Mutating a minibinder against a LAGLIDADG homing endonuclease protein

The target is a homing endonuclease LAGLIDADG domain-containing protein from unclassified Nitrososphaerota.

Target sequence: MLEVNKKIQPGFFCDKSILENGIEFIGFINKLGRMEGAIFNSDINLTGERKEMYMMQLRLQSSMQDDFDSELGPVSYNVTERGKSKFVSIVNFPYIVLAIMKKSKNHIAAIGKIKTAIRNFPNFNRETTVKESDLV

Starting binder: GEVKRALASFDTSGLSPEELREFLRPFLLALLSRKAARLKRAGAENIDEELEEFFEEFLEVVRELFEEKGYDESEAIEELEEIFREFMRRR

Computed backbone of the complex, before any changes:
Amino acid sequence: MLEVNKKIQPGFFCDKSILENGIEFIGFINKLGRMEGAIFNSDINLTGERKEMYMMQLRLQSSMQDDFDSELGPVSYNVTERGKSKFVSIVNFPYIVLAIMKKSKNHIAAIGKIKTAIRNFPNFNRETTVKESDLV
Amino acid sequence: GEVKRALASFDTSGLSPEELREFLRPFLLALLSRKAARLKRAGAENIDEELEEFFEEFLEVVRELFEEKGYDESEAIEELEEIFREFMRRR
């Protein structure tokens, strides 16, 4: 294995089985507020400029919340309940994971499954890989 | 100000001029939308003037950012001005 520190696009890891149980959309918002990948049965009902604006707003919200980490601890997730669905933003460095699900879905259980799926895809993790010069 | 604080939460150090322009477009729109909503909730009568002042602050921050990186800001400023005009027209 000679390819080290190469990033894998988030969309390549997704097993569509995670969309079972009423999760309609999972997308990954990078540190610059851009969606890098998504899997879904129903795409988010936003297009073009409006979609880009929404993704950036989620990243900005997360950044503002981080200002209080020393006092209140880090944010794990946010849940926004809308007319027909719940919008869950999960903090999973370096991404914010946007999950959209039915209002009746247990979001705590869904978040757990999503985090487990991400953890079990080893190429998704940020390259905090330490390059060690152990060859001496 | 508010624009500089928001920008500081992002690491733009590795971005090319094109990537920086691609970042700044949704960044401006998100900030404008939030500012407009706050002004409307507050019952401000001078929303257009406040948004214009906010946009001028945004452009000053962009000029500083491009100067710091050694990039020519002309294309970015032109694009951002067009985005602002369209935002104000559709508002």

Every structure and binding effect here comes from computation, not experiment.

1. Q: Phe27, in the binder's second helix, rests against target Met56. Is predicted binding preserved, improved or reduced following Phe27→Trp? A: Greatly reduced, with no reliable docking. The larger indole may not fit beside Met56. The starting design remains the parent, the best binder so far.

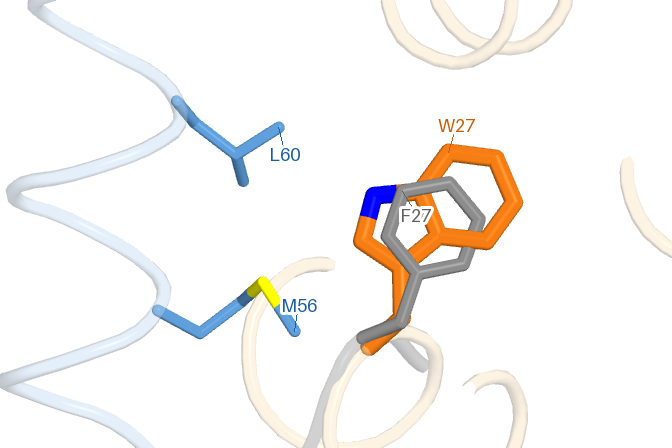
Phe27→Trp near target Met56 and Leu60, with the old side chain gray, the new one orange and target residues blue. Dashes in these pictures mark polar contacts in a single prediction; only those that persist from model to model count as bonds in the text.

2. Q: Binder Phe23 touches target Leu32 and Met56, Ala30 touches Met56, and Arg5 has no regular partner. True or false: relative to the parent, Arg5→Val/Phe23→Leu/Ala30→Arg is predicted to favor binding. A: False; it strongly disfavors binding, leaving the complex uncertain. Losing a ring or forcing a long, charged residue against Met56 could each be responsible.

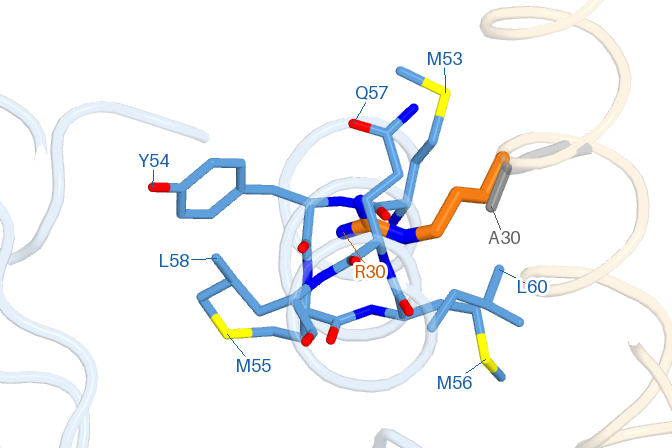
Ala30→Arg overlaid on the parent's pose, near target Met53, Met56 and Gln57.

3. Q: The binder's loop residue Phe10 reaches target Lys31, Leu32, Met56, Arg59 and Leu60. Does Arg5→Tyr/Phe10→Tyr/Phe23→Asn improve modelled binding, or is it a liability? A: It's a severe liability, and no convincing complex forms. Both phenylalanine replacements bring polar groups to a greasy patch, where burying them is probably costly.

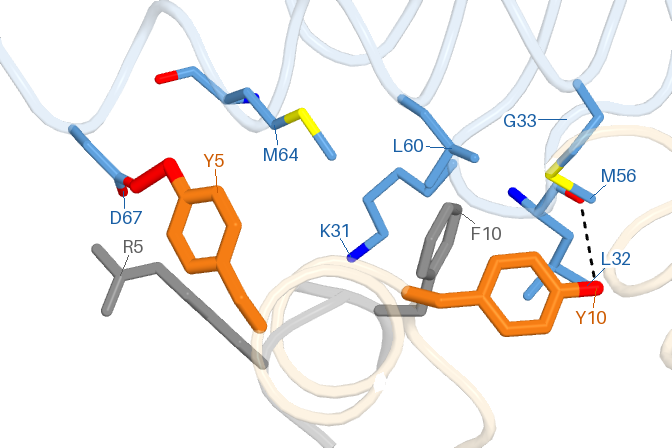
Phe10→Tyr and Arg5→Tyr, with target Leu32, Met56, Leu60 and Met64.

4. Q: In the binder's second helix, Pro26 meets target Glu52 and Met56, while Ser33 meets Met53. Could Phe10→Trp/Pro26→Arg/Ser33→Thr boost predicted affinity? A: No, it likely falls sharply, and the binder's placement becomes unclear. All three replacements add bulk at existing contacts, so crowding is plausible.

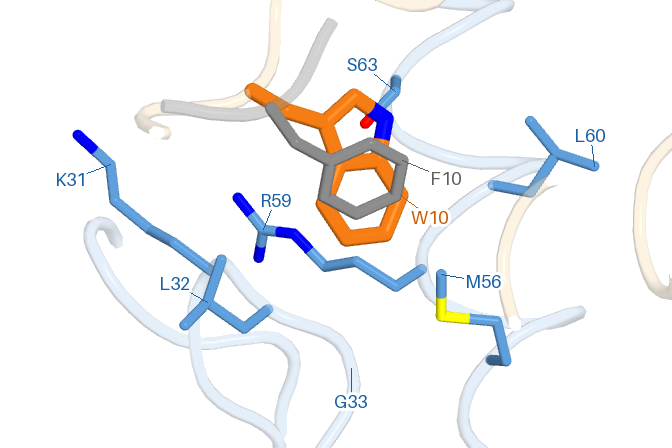
Phe10→Trp among target Leu32, Met56, Arg59 and Leu60.

5. Q: Binder Phe23 and Ala30 share target Met56 as a partner. What does Arg5→Leu/Phe23→Ile/Ala30→Lys do to computed binding? A: It weakens binding greatly, with no dependable pose. As in mutant 2, an aliphatic residue replaces the ring and a long cation replaces alanine, so the cause may be shared.

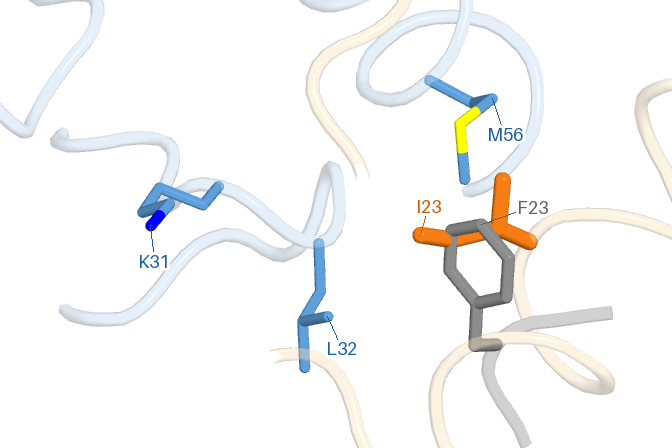
Phe23→Ile beside target Lys31, Leu32 and Met56.

6. Q: Binder Ala6 grazes target Leu60, Arg25 forms a salt bridge with target Glu52, and Ala30 lies against Met56. If Ala6→Met/Arg25→Lys/Ala30→Ser were the only differences from the parent, would predicted binding remain the same? A: No, it would decrease. Met6 settles against Leu60 and Ser30 hydrogen-bonds to the backbone of target Met53. However, Lys25 loses Glu52, and binder Glu22 loses its bridge to target Arg34. These losses seem to outweigh the gains.

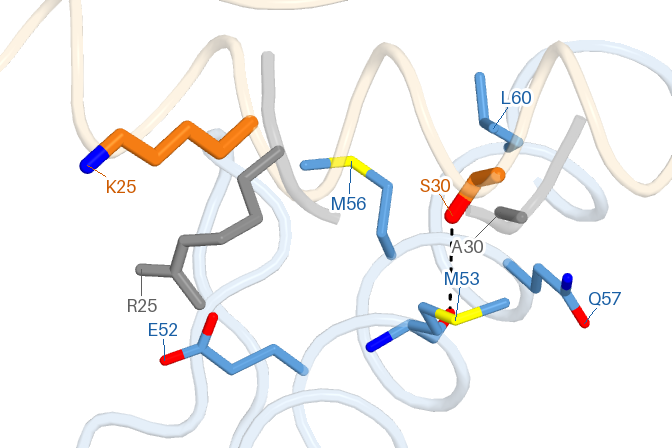
Ala30→Ser and Arg25→Lys, with target Glu52, Met53 and Met56.

7. Q: Binder Leu29 lies across target Glu49 and Met53, while Phe10 and Phe27 both touch Met56. Is modelled binding preserved, improved or reduced following Phe10→Met/Phe27→Leu/Leu29→Lys? A: Heavily reduced, without a trustworthy complex. Lysine might in principle pair with Glu49, but removing two rings and a leucine probably sacrifices too much hydrophobic packing.

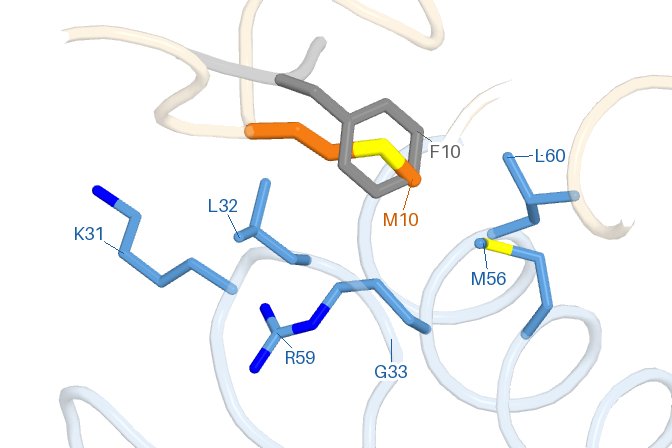
Phe10→Met near target Leu32, Met56 and Leu60.

8. Q: Binder Ser9 brushes target Ser63, the binder's loop residue Leu15 touches target Leu32, and Leu29 covers Met53. True or false: Ser9→Asn/Leu15→Thr/Leu29→Tyr is predicted to favor binding. A: False; it strongly disfavors binding, and docking is unresolved. Threonine may cover Leu32 poorly, or tyrosine may fit awkwardly against Met53.

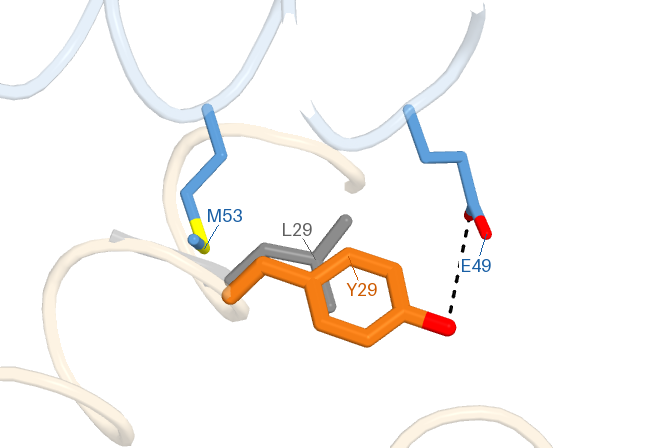
Leu29→Tyr beside target Glu49 and Met53.

9. Q: Binder Ser9 skims target Ser63, while Phe10 and Ala30 both contact Met56. Does Ser9→Gln/Phe10→Leu/Ala30→Tyr improve computed binding, or is it a liability? A: It's a major liability, yielding no credible pose. Shrinking residue 10 could leave a gap, while enlarging residue 30 could cause a clash.

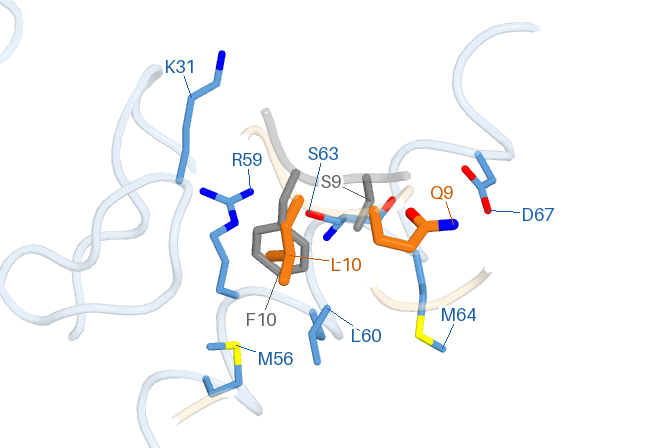
Phe10→Leu and Ser9→Gln, with target Met56, Leu60 and Ser63.

10. Q: The binder's loop residue Asp11 only grazes target Leu32, whereas Phe23 and Pro26 sit against Met56. Could Asp11→Ser/Phe23→Gln/Pro26→Ala boost predicted affinity? A: No, it likely drops steeply, with no settled binding mode. Lost nonpolar contact around Met56 is one explanation, though the loop mutation could also matter.

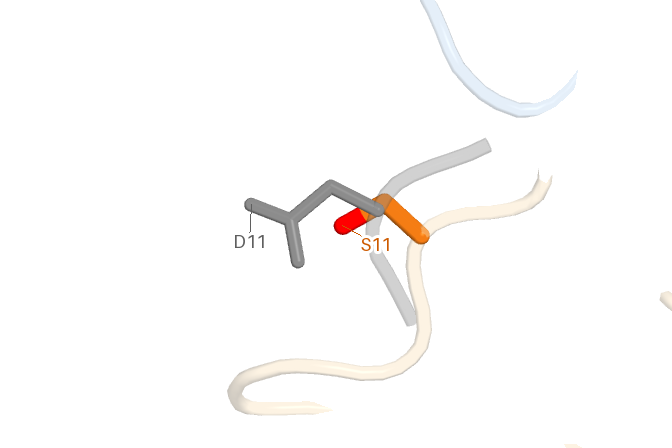
Asp11→Ser overlaid on the parent's pose, with no target residue close enough to draw.

11. Q: Binder Asp11 makes just that marginal contact with target Leu32. What does Asp11→Met alone do to modelled binding? A: It weakens binding drastically, leaving the pose in doubt. The contacts don't explain this. Perhaps aspartate helps shape the loop carrying binder Phe10 and Leu15.

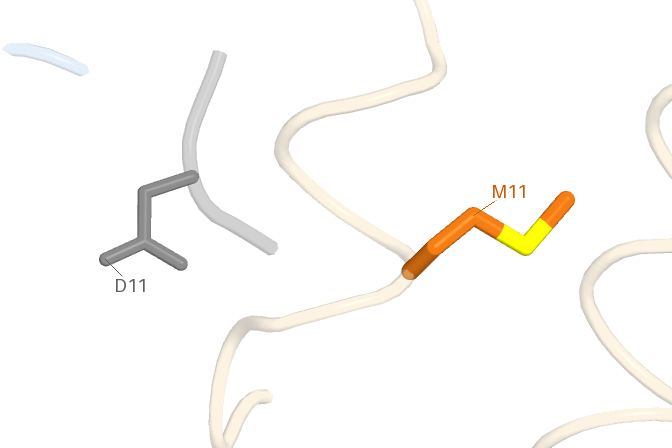
Asp11→Met overlaid on the parent's pose, with no target residue within drawing range.

12. Q: Binder Arg25 pairs with target Glu52, Leu29 touches Glu49 and Met53, and Glu81 in the binder's fourth helix has no lasting partner. With Arg25→Lys/Leu29→Ala/Glu81→Lys as the only differences, would predicted binding remain the same? A: No, it would decrease. Ala29 keeps only Met53, and Lys81 gains nothing. As in mutant 6, the bridges to target Glu52 and Arg34 vanish, suggesting lysine substitutes poorly for Arg25.

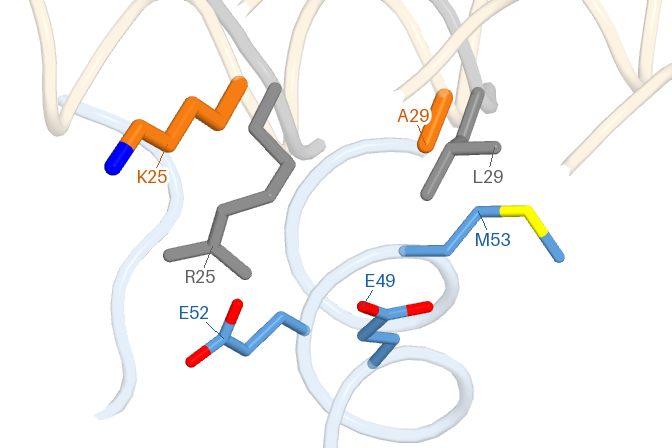
Leu29→Ala and Arg25→Lys, with target Glu49, Glu52 and Met53.

13. Q: Glu86, also in the binder's fourth helix, makes no consistent target contact. Is computed binding preserved, improved or reduced following Glu86→Arg? A: Improved. Arg86 forms a salt bridge with target Glu49. Reversing the charge likely turns mild repulsion into attraction without disturbing the hydrophobic contacts. This mutant becomes the parent.

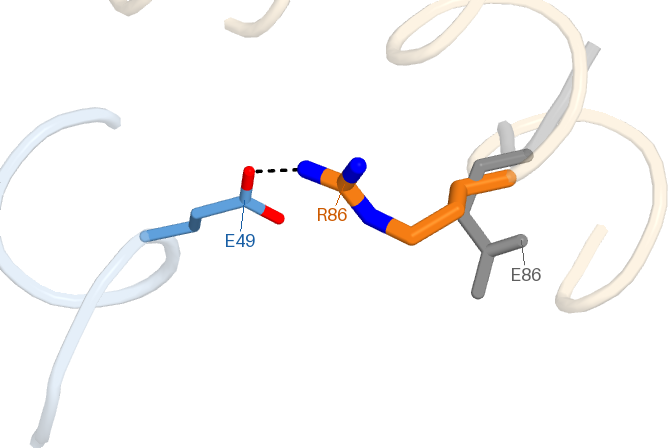
Glu86→Arg beside target Glu49.

14. Q: Binder Arg25 still pairs with target Glu52. True or false: relative to the new parent, Arg25→Phe is predicted to favor binding. A: False; it disfavors binding. Phe25 finds no stable partner. Since lysine also lost the bridge, arginine's reach and guanidinium group may matter beyond charge alone.

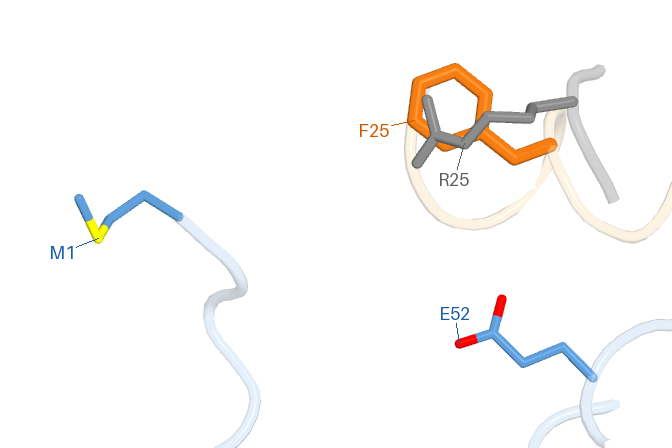
Arg25→Phe, with target Met1 and Glu52.

15. Q: Glu78, in the binder's fourth helix, has no persistent target contact. Does Glu78→Arg improve modelled binding, or is it a liability? A: Neither; it's about neutral, and the parent stays. Arg78 doesn't engage the target either, so a charge reversal apparently needs a partner within reach.

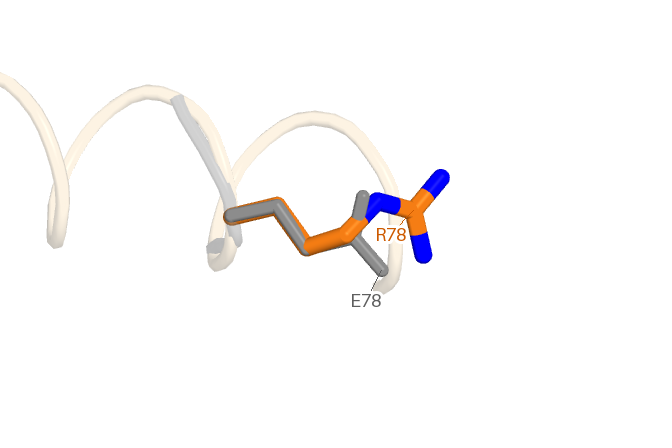
Glu78→Arg, with no target residue near enough to show.

16. Q: In the parent, binder Arg90 also bridges to target Glu49. Could Arg90→Ser boost predicted affinity? A: No, it likely stays level, and the mutation isn't kept. Ser90 loses the bridge, but binder Arg86 may already satisfy Glu49.

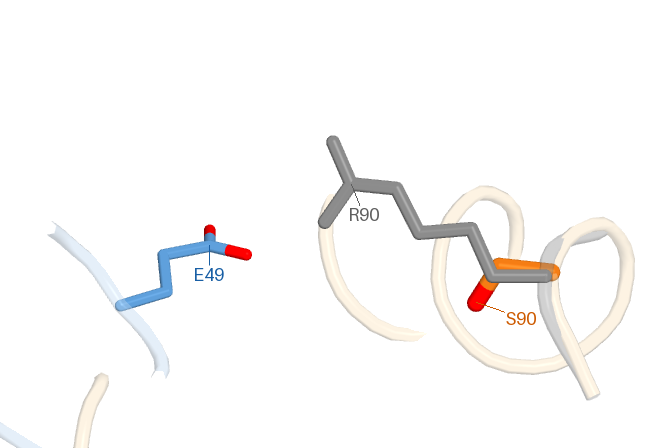
Arg90→Ser near target Glu49.

17. Q: Binder Phe10 and Phe23 contact target Leu32 and Met56, and Leu29 contacts Glu49 and Met53. What does Phe10→Trp/Phe23→Val/Leu29→Lys do to computed binding? A: It weakens binding severely, and no clear pose emerges. Even with Arg86 present, reshaping three hydrophobic contacts seems too disruptive, though no single mutation can be blamed.

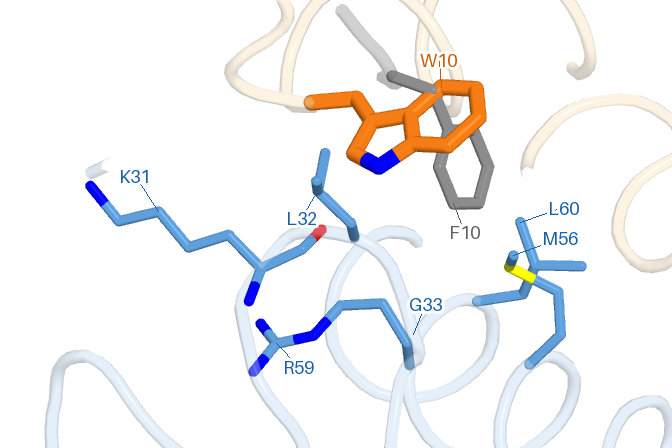
Phe10→Trp near target Lys31, Leu32, Met56 and Leu60.

18. Q: In the parent, Ser9 in the binder's first helix hydrogen-bonds to target Ser63, while binder Ser74 and Glu75 have no regular partners. With Ser9→Arg/Ser74→Glu/Glu75→Lys as the only differences, would predicted binding remain the same? A: No, it would increase, and all three are kept. Arg9 hydrogen-bonds to Ser63's side chain and backbone, lies against Ser63 and Met64, and forms a salt bridge with target Asp67. Glu74 and Lys75 stay uninvolved, so Arg9 is the likeliest contributor, although it wasn't tested alone.

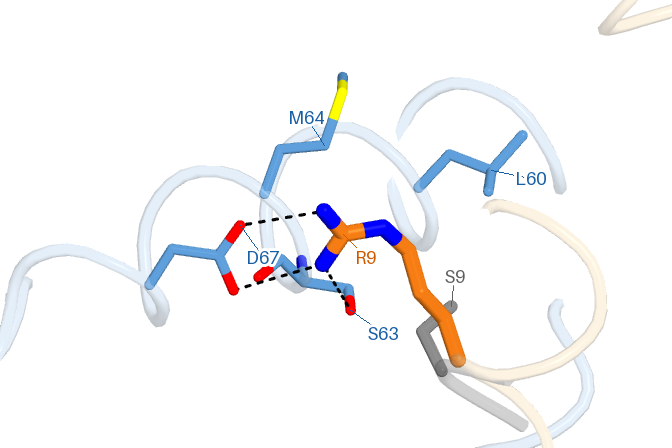
Ser9→Arg, with target Leu60, Ser63, Met64 and Asp67.

The best design carries Ser9→Arg/Ser74→Glu/Glu75→Lys/Glu86→Arg. It docks confidently and is predicted to bind far better than the starting binder.

Final binder: GEVKRALARFDTSGLSPEELREFLRPFLLALLSRKAARLKRAGAENIDEELEEFFEEFLEVVRELFEEKGYDEEKAIEELEEIFRRFMRRR

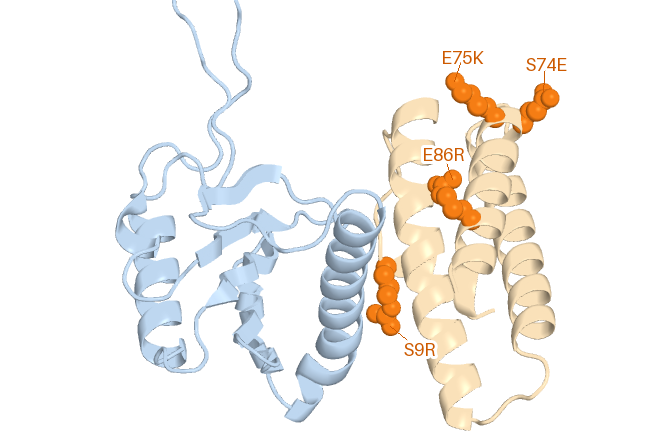
The final complex, with the target pale blue, the binder pale orange and the mutated side chains as orange spheres.

So what does this target want? The predictions favor a close hydrophobic fit over its Leu32, Met53, Met56 and Leu60. The binder supplies this with phenylalanines at 10, 23 and 27, leucines at 15 and 29, and compact Pro26, Ala30 and Ser33. Most of these were mutated only in combination, so their individual importance is uncertain.

Around that patch, the predictions favor complementary charges: binder Arg86 for target Glu49, Arg9 for Ser63 and Asp67, and Glu22 for Arg34. Arg25 is worth keeping too, although its bridge to target Glu52 isn't evident in the final model. The modelled results argue against enlarging Phe27, making the core contacts bulkier, smaller or more polar, and replacing Asp11 just because it hardly contacts the target.